User: This site on Leptospirillum ferriphilum phosphoribosylformylglycinamidine synthase mixes greasy strands with polar loops, so a binder must cover hydrocarbon without stranding hydrogen-bonding groups.

Target: MDLKHLGAGLSWAPVEIPGGATTETSVGYAGVRYWFNRSFGLDAGLGFGFSEISPGTDFLTTLHVEPMVAFAETSHTILYGNLDLMPGIVSGNASTFAFQISAGIGIEHALEDMPRLALYGQWDPFSLNLYGPGGNNPTEVGLGFLGSVMNVDIGFRYYF

Starting 82-residue minibinder: DIEDLLAFAASGSPEEKIEYIKDVRDDVDDDDDDDEGESKLFFGAFTALIGMYKASRSGDDSAFEFRDLFFEALAKYFERSR

This is the structural model for those sequences.
Amino acid sequence: MDLKHLGAGLSWAPVEIPGGATTETSVGYAGVRYWFNRSFGLDAGLGFGFSEISPGTDFLTTLHVEPMVAFAETSHTILYGNLDLMPGIVSGNASTFAFQISAGIGIEHALEDMPRLALYGQWDPFSLNLYGPGGNNPTEVGLGFLGSVMNVDIGFRYYF
Amino acid sequence: DIEDLLAFAASGSPEEKIEYIKDVRDDVDDDDDDDEGESKLFFGAFTALIGMYKASRSGDDSAFEFRDLFFEALAKYFERSR
């Protein structure tokens, strides 16, 4: 299979933000994905989300930088491991920092009827979260080890 | 039809999603290794991911069944890639 070079599309991933309604926080990403060769790729994007952290609404802006290593390939499908780096800024009640690292497994499949269009899904069971609440407050650290079913990322990439 | 599959993945109950994934698995086991089987495996895996996400948000134990079905689909893909 000839490897697709550059794709662009949209992604949807839930993100946990400390102190907010994390189960309802969704981050949409607009992103690009590039496969350098059959083994290595990079996905990068810009995401936005919000959380209602008392006393109000905080807005999260994130970068999404995701190196990928393919470990299996079929005619239309790539299986890959990923490391997802998501630095972000929380705005609203206070301006502060959020940062998430996650790792897991993904699958990308080119559609039979539209082979330039690929859907993908990822499950990232390992995560590390940093959140700075602002002011003189210390940085909060969260570890999500066996969040085995919580970090799912889905989306599409249209390859030119 | 991709549009119907995506709508089902978004709106189907956990039980309906599990039944769909298992039906796809059984169909793929009966079919030769071809492009249609590859597509069926993907949509089974994709549905399992969405089911896993929704079940985990509601605290539903079906999240673990979706996880197992997702891994089963990955294993079949790995076998196809060899």

Reply: The binder faces it mainly with helices 3 and 4. Every structure and binding effect here is computed, not measured.

User: Is the E38K, S39Y, F70W variant predicted to bind more tightly than the start? Binder Glu38 hydrogen-bonds to target Thr74, His76 and Thr77, Ser39 grazes target His109, and Phe70 rests on target Trp123.

Reply: No; predicted binding is far weaker, with no reliable pose. Lysine cannot accept glutamate's hydrogen bonds, though the bulkier rings could also be responsible.

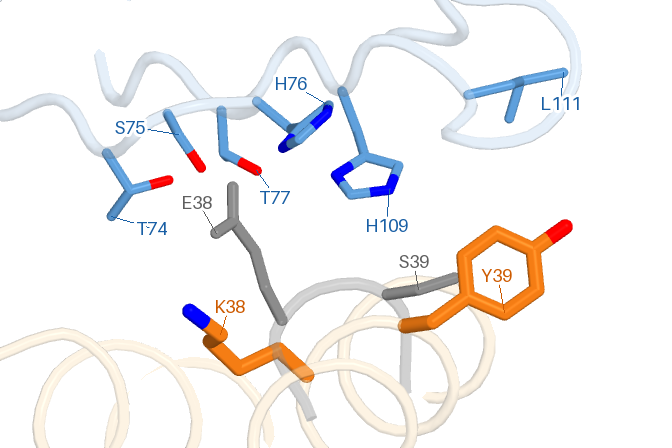
E38K and S39Y near target Thr74, His76 and His109, with old side chains gray, new ones orange and target residues blue. Each close-up shows one of several predicted models, with close polar atoms joined by dashes; the description keeps to bonds found in a majority of the models.

User: Do I2L, L49F and Y53K render the binder less effective? Its Ile2 brushes target Leu111, Leu49 covers target Gly121 through Trp123, and Tyr53 meets target Trp12, Pro14 and Val152.

Reply: Yes, much less in the prediction, which finds no convincing complex. Phenylalanine may crowd the strand, and lysine brings charge to a greasy patch.

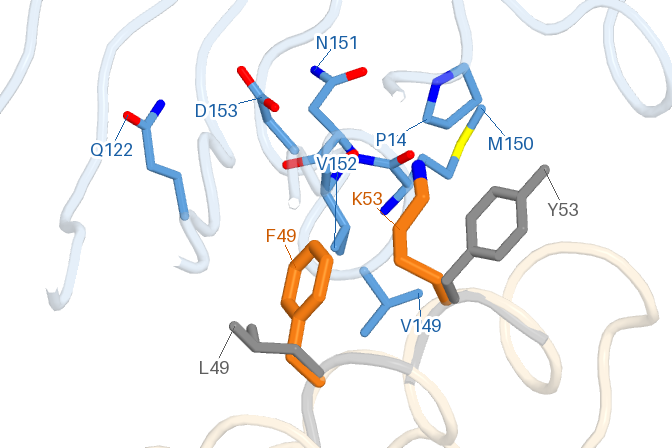
Y53K and L49F overlaid on the earlier pose, near target Pro14, Gln122 and Val152.

User: Is E38M, Y53F, A63S expected to hold on more tightly? Binder Glu38 and Tyr53 have the contacts described, while Ala63 has no steady partner.

Reply: Seemingly not; its modelled grip loosens drastically, leaving the placement uncertain. Tyr53 loses only a hydroxyl, so I suspect the missing carboxylate at 38.

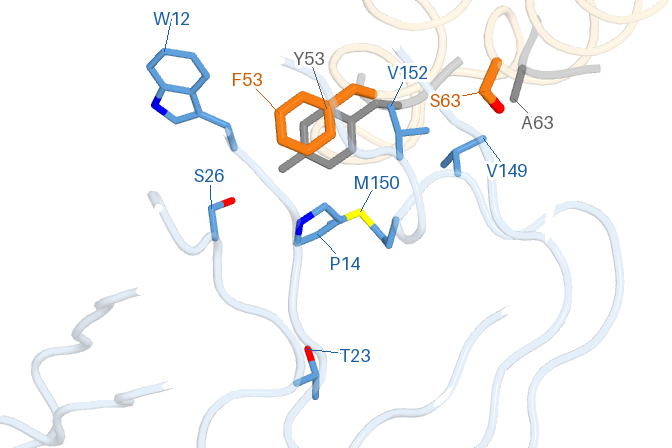
Y53F and A63S, with target Trp12, Pro14 and Val152.

User: I'm tempted to drop E38L, S39M, I50S. Besides binder Glu38 and Ser39, it changes Ile50, which touches target Ile154. Would I miss a better binder?

Reply: No; predicted binding declines steeply, without a dependable pose. Leucine cannot satisfy the polar loop, and serine probably leaves target Ile154 uncovered.

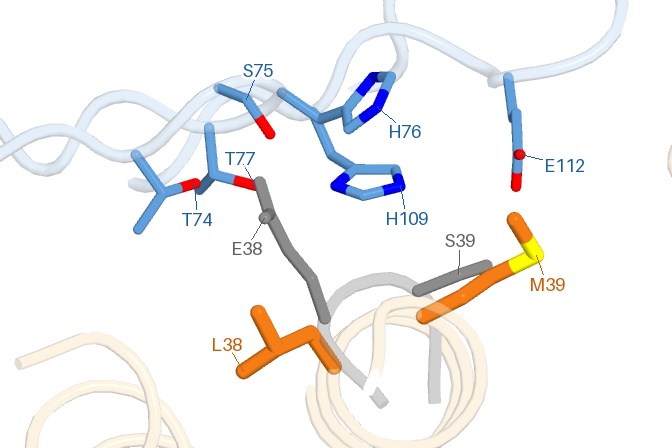
E38L and S39M near target Thr74, His76 and His109.

User: Would you keep E38R, F46Q, L49Q? Alongside binder Glu38 and Leu49, it replaces Phe46, which lies against target Ile154.

Reply: Drop it; computed binding suffers badly and no clear pose emerges. Reversing the charge at 38 and putting amides on greasy strands could each hurt.

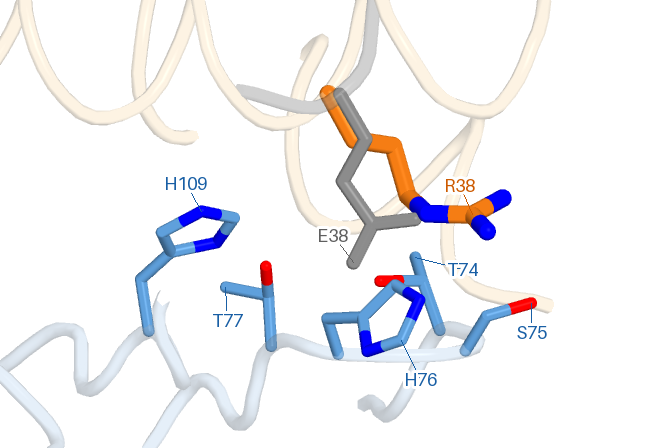
E38R overlaid on the earlier pose, beside target Thr74 through Thr77.

User: Is predicted binding preserved with E38D, R57Q, F66L? Binder Glu38 holds the loop, Arg57 skims target Glu24 and Thr25, and Phe66 has no lasting contact.

Reply: Preserved and improved in the prediction, so this becomes the working design. Asp38 hydrogen-bonds to target Thr74, Ser75, Thr77 and the His76 backbone, and Gln57 to target Glu24; Leu66 stays unengaged. A shorter acid may suit the loop, but its contribution isn't isolated.

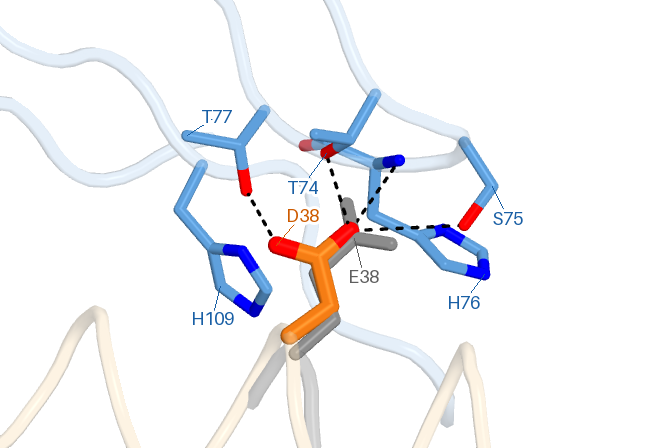
E38D beside target Thr74, Ser75, His76 and Thr77.

User: Is Y77V, F78I, R82Q predicted to bind more tightly than the working design? Binder Tyr77 contacts target Thr74, Leu79 and Ile107 and hydrogen-bonds to target Thr77. Binder Phe78 meets target Phe71, and Arg82 is free.

Reply: Yes, predicted binding is tighter, and these replacements join the working design. Val77 and Ile78 both touch target Leu79, and Ile78 retains target Phe71. Binder Ala45, Phe46 and Tyr53 gain target Ile107, Tyr120 and Met150, respectively. Smaller side chains may let the helices settle better.

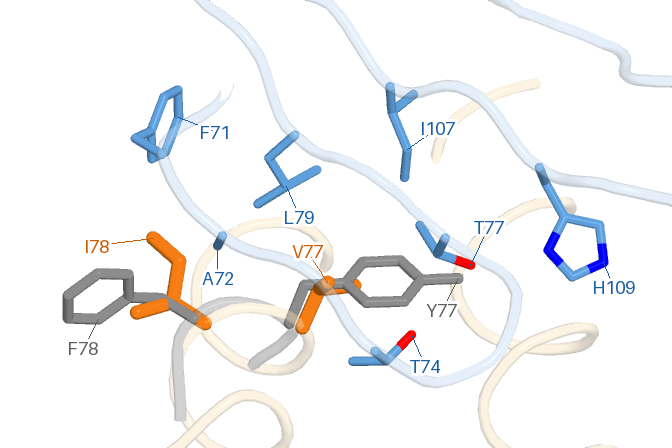
Y77V and F78I near target Phe71, Thr77 and Leu79.

User: Do F46L, S56V and Q57T make it less effective? Binder Phe46 spans target Tyr120 and Ile154, Ser56 touches target Val149, and Gln57 now just grazes target Glu24.

Reply: Yes, less effective in the model. Val56 retains its partner, Thr57 has none, and Leu46 loses target Tyr120, suggesting that the ring's reach matters.

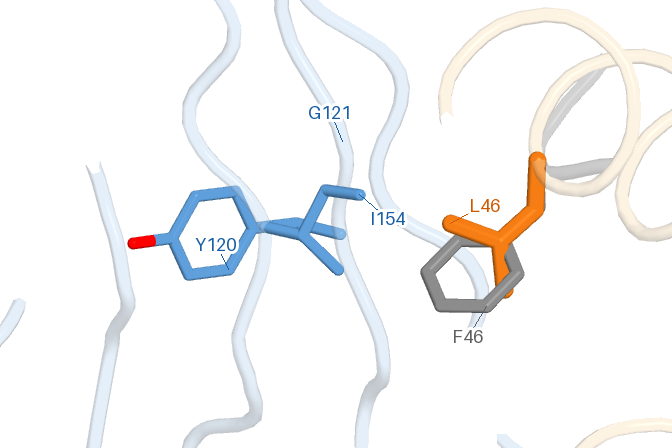
F46L near target Tyr120 and Ile154.

User: Is D35E, V77T, S81Q expected to hold on more tightly? Binder Asp35 hydrogen-bonds to target Ser75 and His76, near the like-charged Glu112. Binder Val77 touches target Leu79, and Ser81 target Glu73.

Reply: Seemingly not; its predicted grip loosens. Glu35 loses those hydrogen bonds while remaining near the target's acid, a plausible cost. Binder Thr77 brings a hydroxyl near target Leu79, and Gln81 makes only glancing contact.

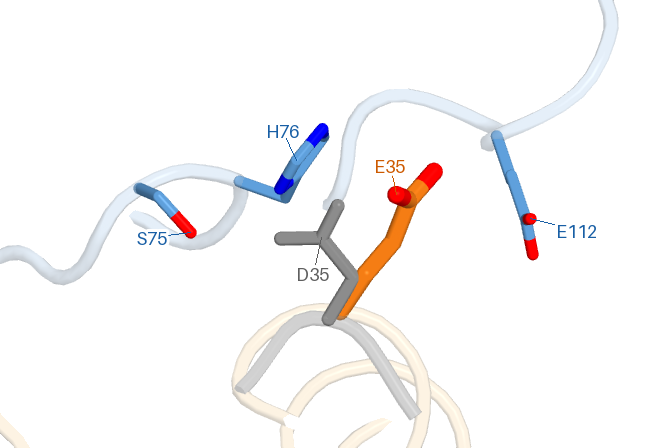
D35E beside target Ser75, His76 and Glu112.

User: Suppose I skip D35N, S56L, S81Y, at the binder positions facing target His76, Val149 and Glu73. Would I miss an improvement?

Reply: No; computed binding falls sharply. Asn35 keeps its hydrogen bonds without the repulsion, and Leu56 and Tyr81 keep their partners. Binder Asp38 loses its bond to the target's His76 backbone, but the contacts hardly explain so large a decline.

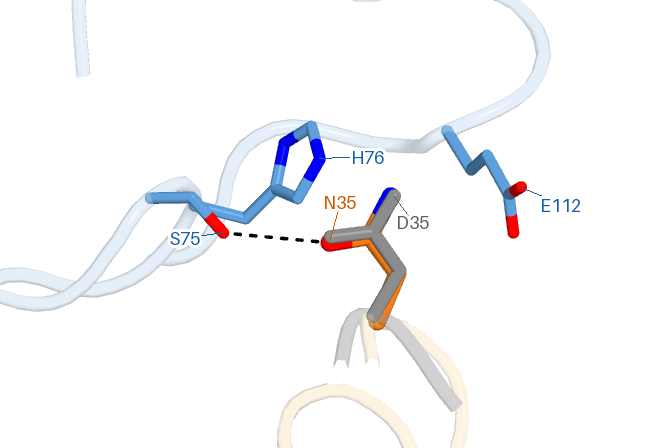
D35N beside target Ser75, His76 and Glu112.

User: Keep or drop F43Y, I50Q, I78V? Binder Phe43 sits on target Leu119, Ile50 on target Ile154, and Ile78 on target Phe71 and Leu79.

Reply: Drop it; predicted binding suffers. Tyr43 disengages, while Gln50 and Val78 merely brush their partners. New hydrogen bonds elsewhere apparently cannot repay the lost packing.

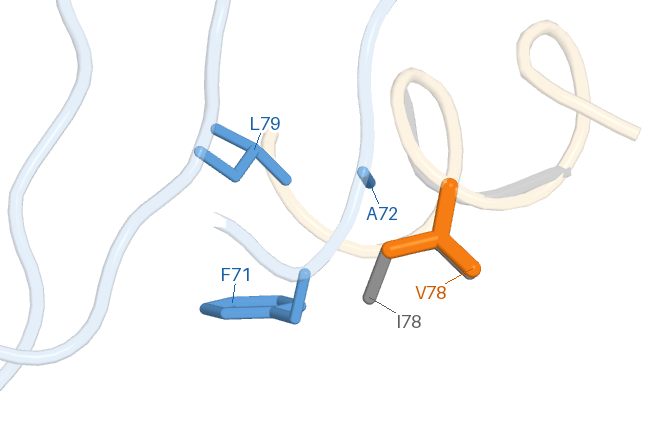
I78V near target Phe71, Ala72 and Leu79.

User: Is computed binding preserved with Y53S, L74I, S81A? Binder Tyr53 covers target Trp12, Pro14, Met150 and Val152, Leu74 meets target Leu79 and Ile107, and Ser81 touches target Glu73.

Reply: No, the prediction is reduced binding. Ile74 adds target Ile105 and Ala81 makes little contact, while Ser53 retains only target Val152. Uncovering the ring's patch is the likely cost.

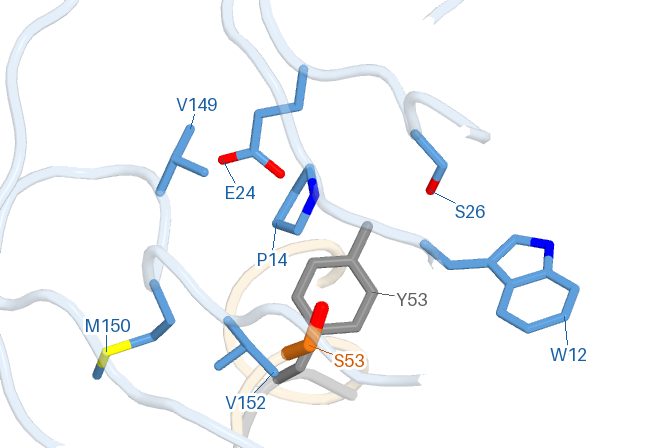
Y53S near target Trp12, Pro14, Met150 and Val152.

User: Is D38E, V77Y, S81R predicted to bind more tightly? Binder Asp38 currently bonds to target Thr74, Ser75 and His76, Val77 meets target Leu79, and Ser81 target Glu73.

Reply: No; modelled binding is far weaker. Glu38 and Tyr77 reach more of the target, and Arg81 shifts to target Ala72, but binder Ala45, Tyr53 and Ile78 lose contacts. Longer side chains may prop the helices away.

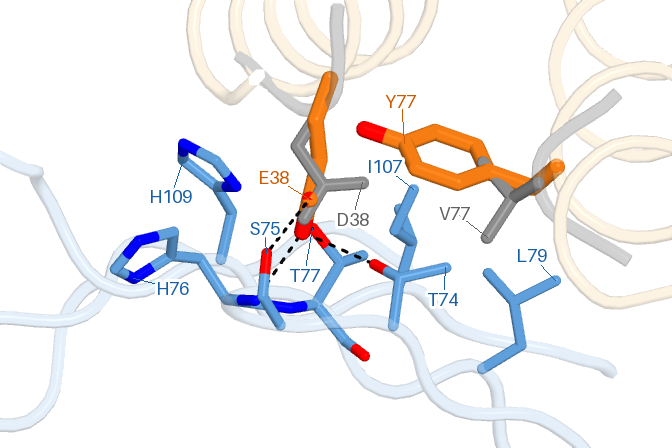
D38E and V77Y near target Thr74, Thr77 and Leu79.

User: Does Y53S, L74I, R80L make it less effective? Binder Tyr53 and Leu74 cover the same greasy patches, and Arg80 skims target Thr74.

Reply: Yes, computed binding is weaker. Ser53 again keeps only target Val152, Ile74 adds target Ile105, and Leu80 stays marginal. Binder Asp35 also loses its hydrogen bonds. The missing ring remains suspect, though Y53S is never separated from L74I.

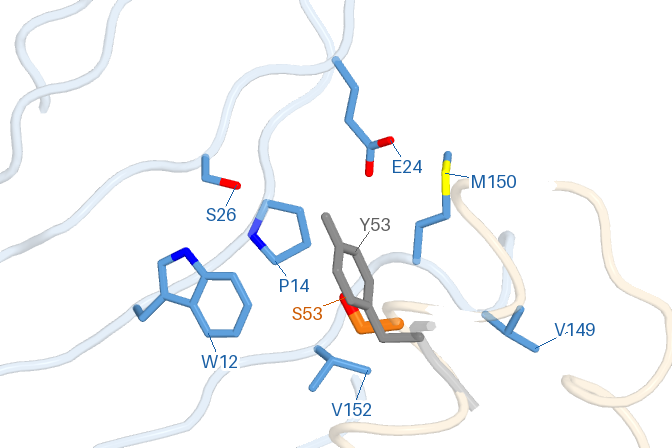
Y53S with target Trp12, Pro14 and Val152.

User: Is F43M, L49K, F71Q expected to hold on more tightly? Binder Phe43 touches target Leu119, while binder Leu49 and Phe71 both meet target Trp123.

Reply: Seemingly not; the predicted grip is far looser, with no trustworthy pose. A charge and an amide probably make poor neighbours for that tryptophan.

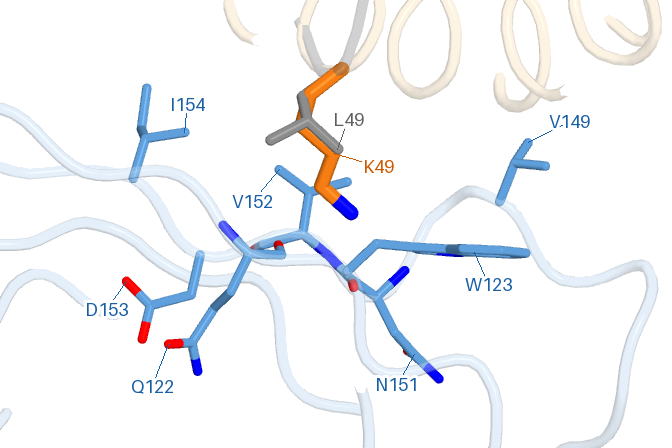
L49K overlaid on the earlier pose, near target Trp123 and Ile154.

User: Would dropping F42L, L74W, R80Q mean missing a better binder? Binder Phe42 spans target Ile107, His109, Leu119 and Tyr120, Leu74 meets target Leu79 and Ile107, and Arg80 grazes target Thr74.

Reply: No; predicted binding declines greatly and the placement is unresolved. Tryptophan may overfill one space while leucine underfills another.

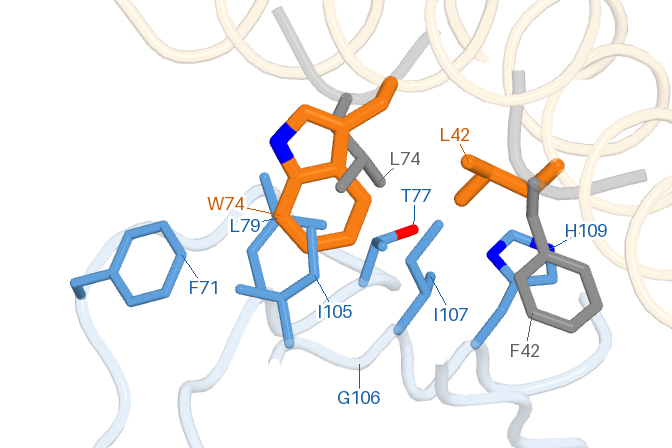
L74W and F42L near target Leu79, Ile107 and His109.

User: Would you keep D35T, F42L, I78F? Binder Asp35 bonds to target Ser75 and His76, Phe42 has that broad footprint, and Ile78 meets target Phe71 and Leu79.

Reply: Drop it; modelled binding suffers heavily. Thr35 loses target Ser75 and Leu42 loses target Tyr120, although Phe78 adds target Ala72. Binder Asp38 also loses its backbone bond, so both loop anchoring and packing probably weaken.

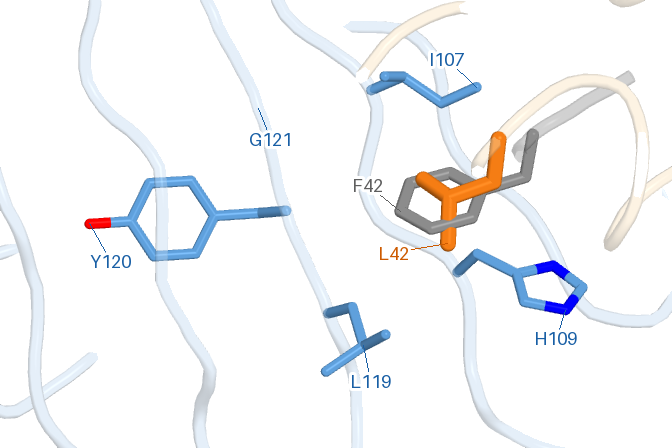
F42L near target Ile107, Leu119 and Tyr120.

User: Is modelled binding preserved with L49V, I78L, S81H? Binder Leu49 covers target Gly121 through Trp123, Ile78 meets target Phe71 and Leu79, and Ser81 target Glu73.

Reply: No, it's predicted to be reduced. Val49 trades target Gln122 and Trp123 for Val152 and Ile154, Leu78 only brushes its partners, and His81 moves to target Thr74. Shape seems to matter even among similar hydrocarbons.

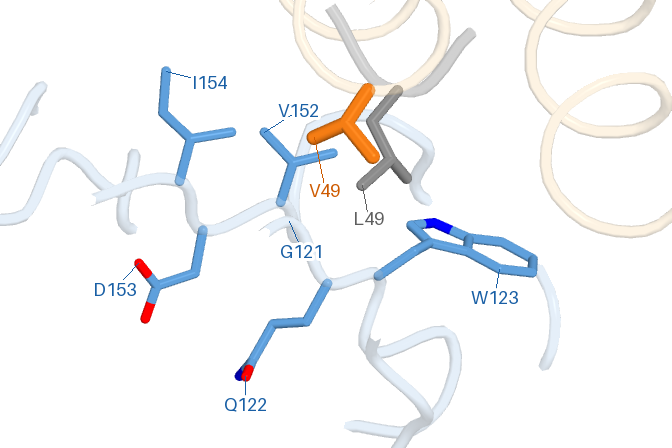
L49V near target Gly121, Trp123 and Ile154.

User: Which design comes out best?

Reply: The one carrying E38D, R57Q, F66L, Y77V, F78I and R82Q. It is predicted to bind far better than the start, with a confidently modelled interface.

Final sequence: DIEDLLAFAASGSPEEKIEYIKDVRDDVDDDDDDDEGDSKLFFGAFTALIGMYKASQSGDDSAFELRDLFFEALAKVIERSQ

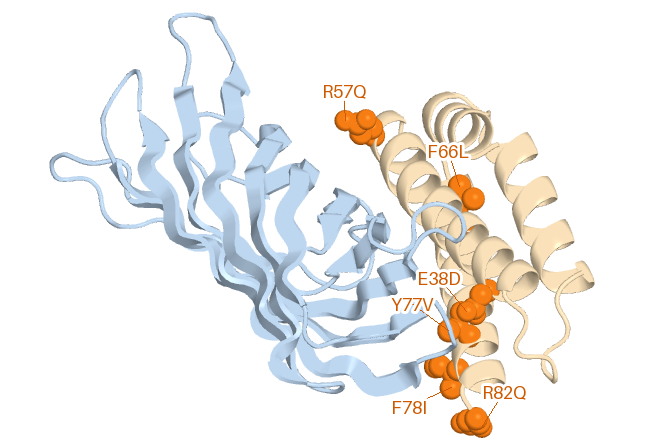
The final complex, with target pale blue, binder pale orange and side chains changed from the start as orange spheres.

User: What does this target want from a binder?

Reply: Replacements come in groups, so individual preferences are inferences. The predictions favor short acids at binder positions 35 and 38, hydrogen-bonding to the target's Thr74 to His76 loop. Across the strands they favor binder Phe42, Phe43 and Phe46 over target Ile107, Leu119 and Tyr120, and Ile50 against target Ile154. Binder Leu49, Phe70 and Phe71 suit target Trp123, while Tyr53 covers target Trp12 and Pro14. Near target Leu79, they favor compact hydrocarbons, namely binder Leu74, Val77 and Ile78, with a small serine nearby at 81.

They argue against basic or greasy residues at binder position 38, polar replacements on the hydrophobic face, shrinking the rings at 42, 46 and 53, and adding bulk along helix 4.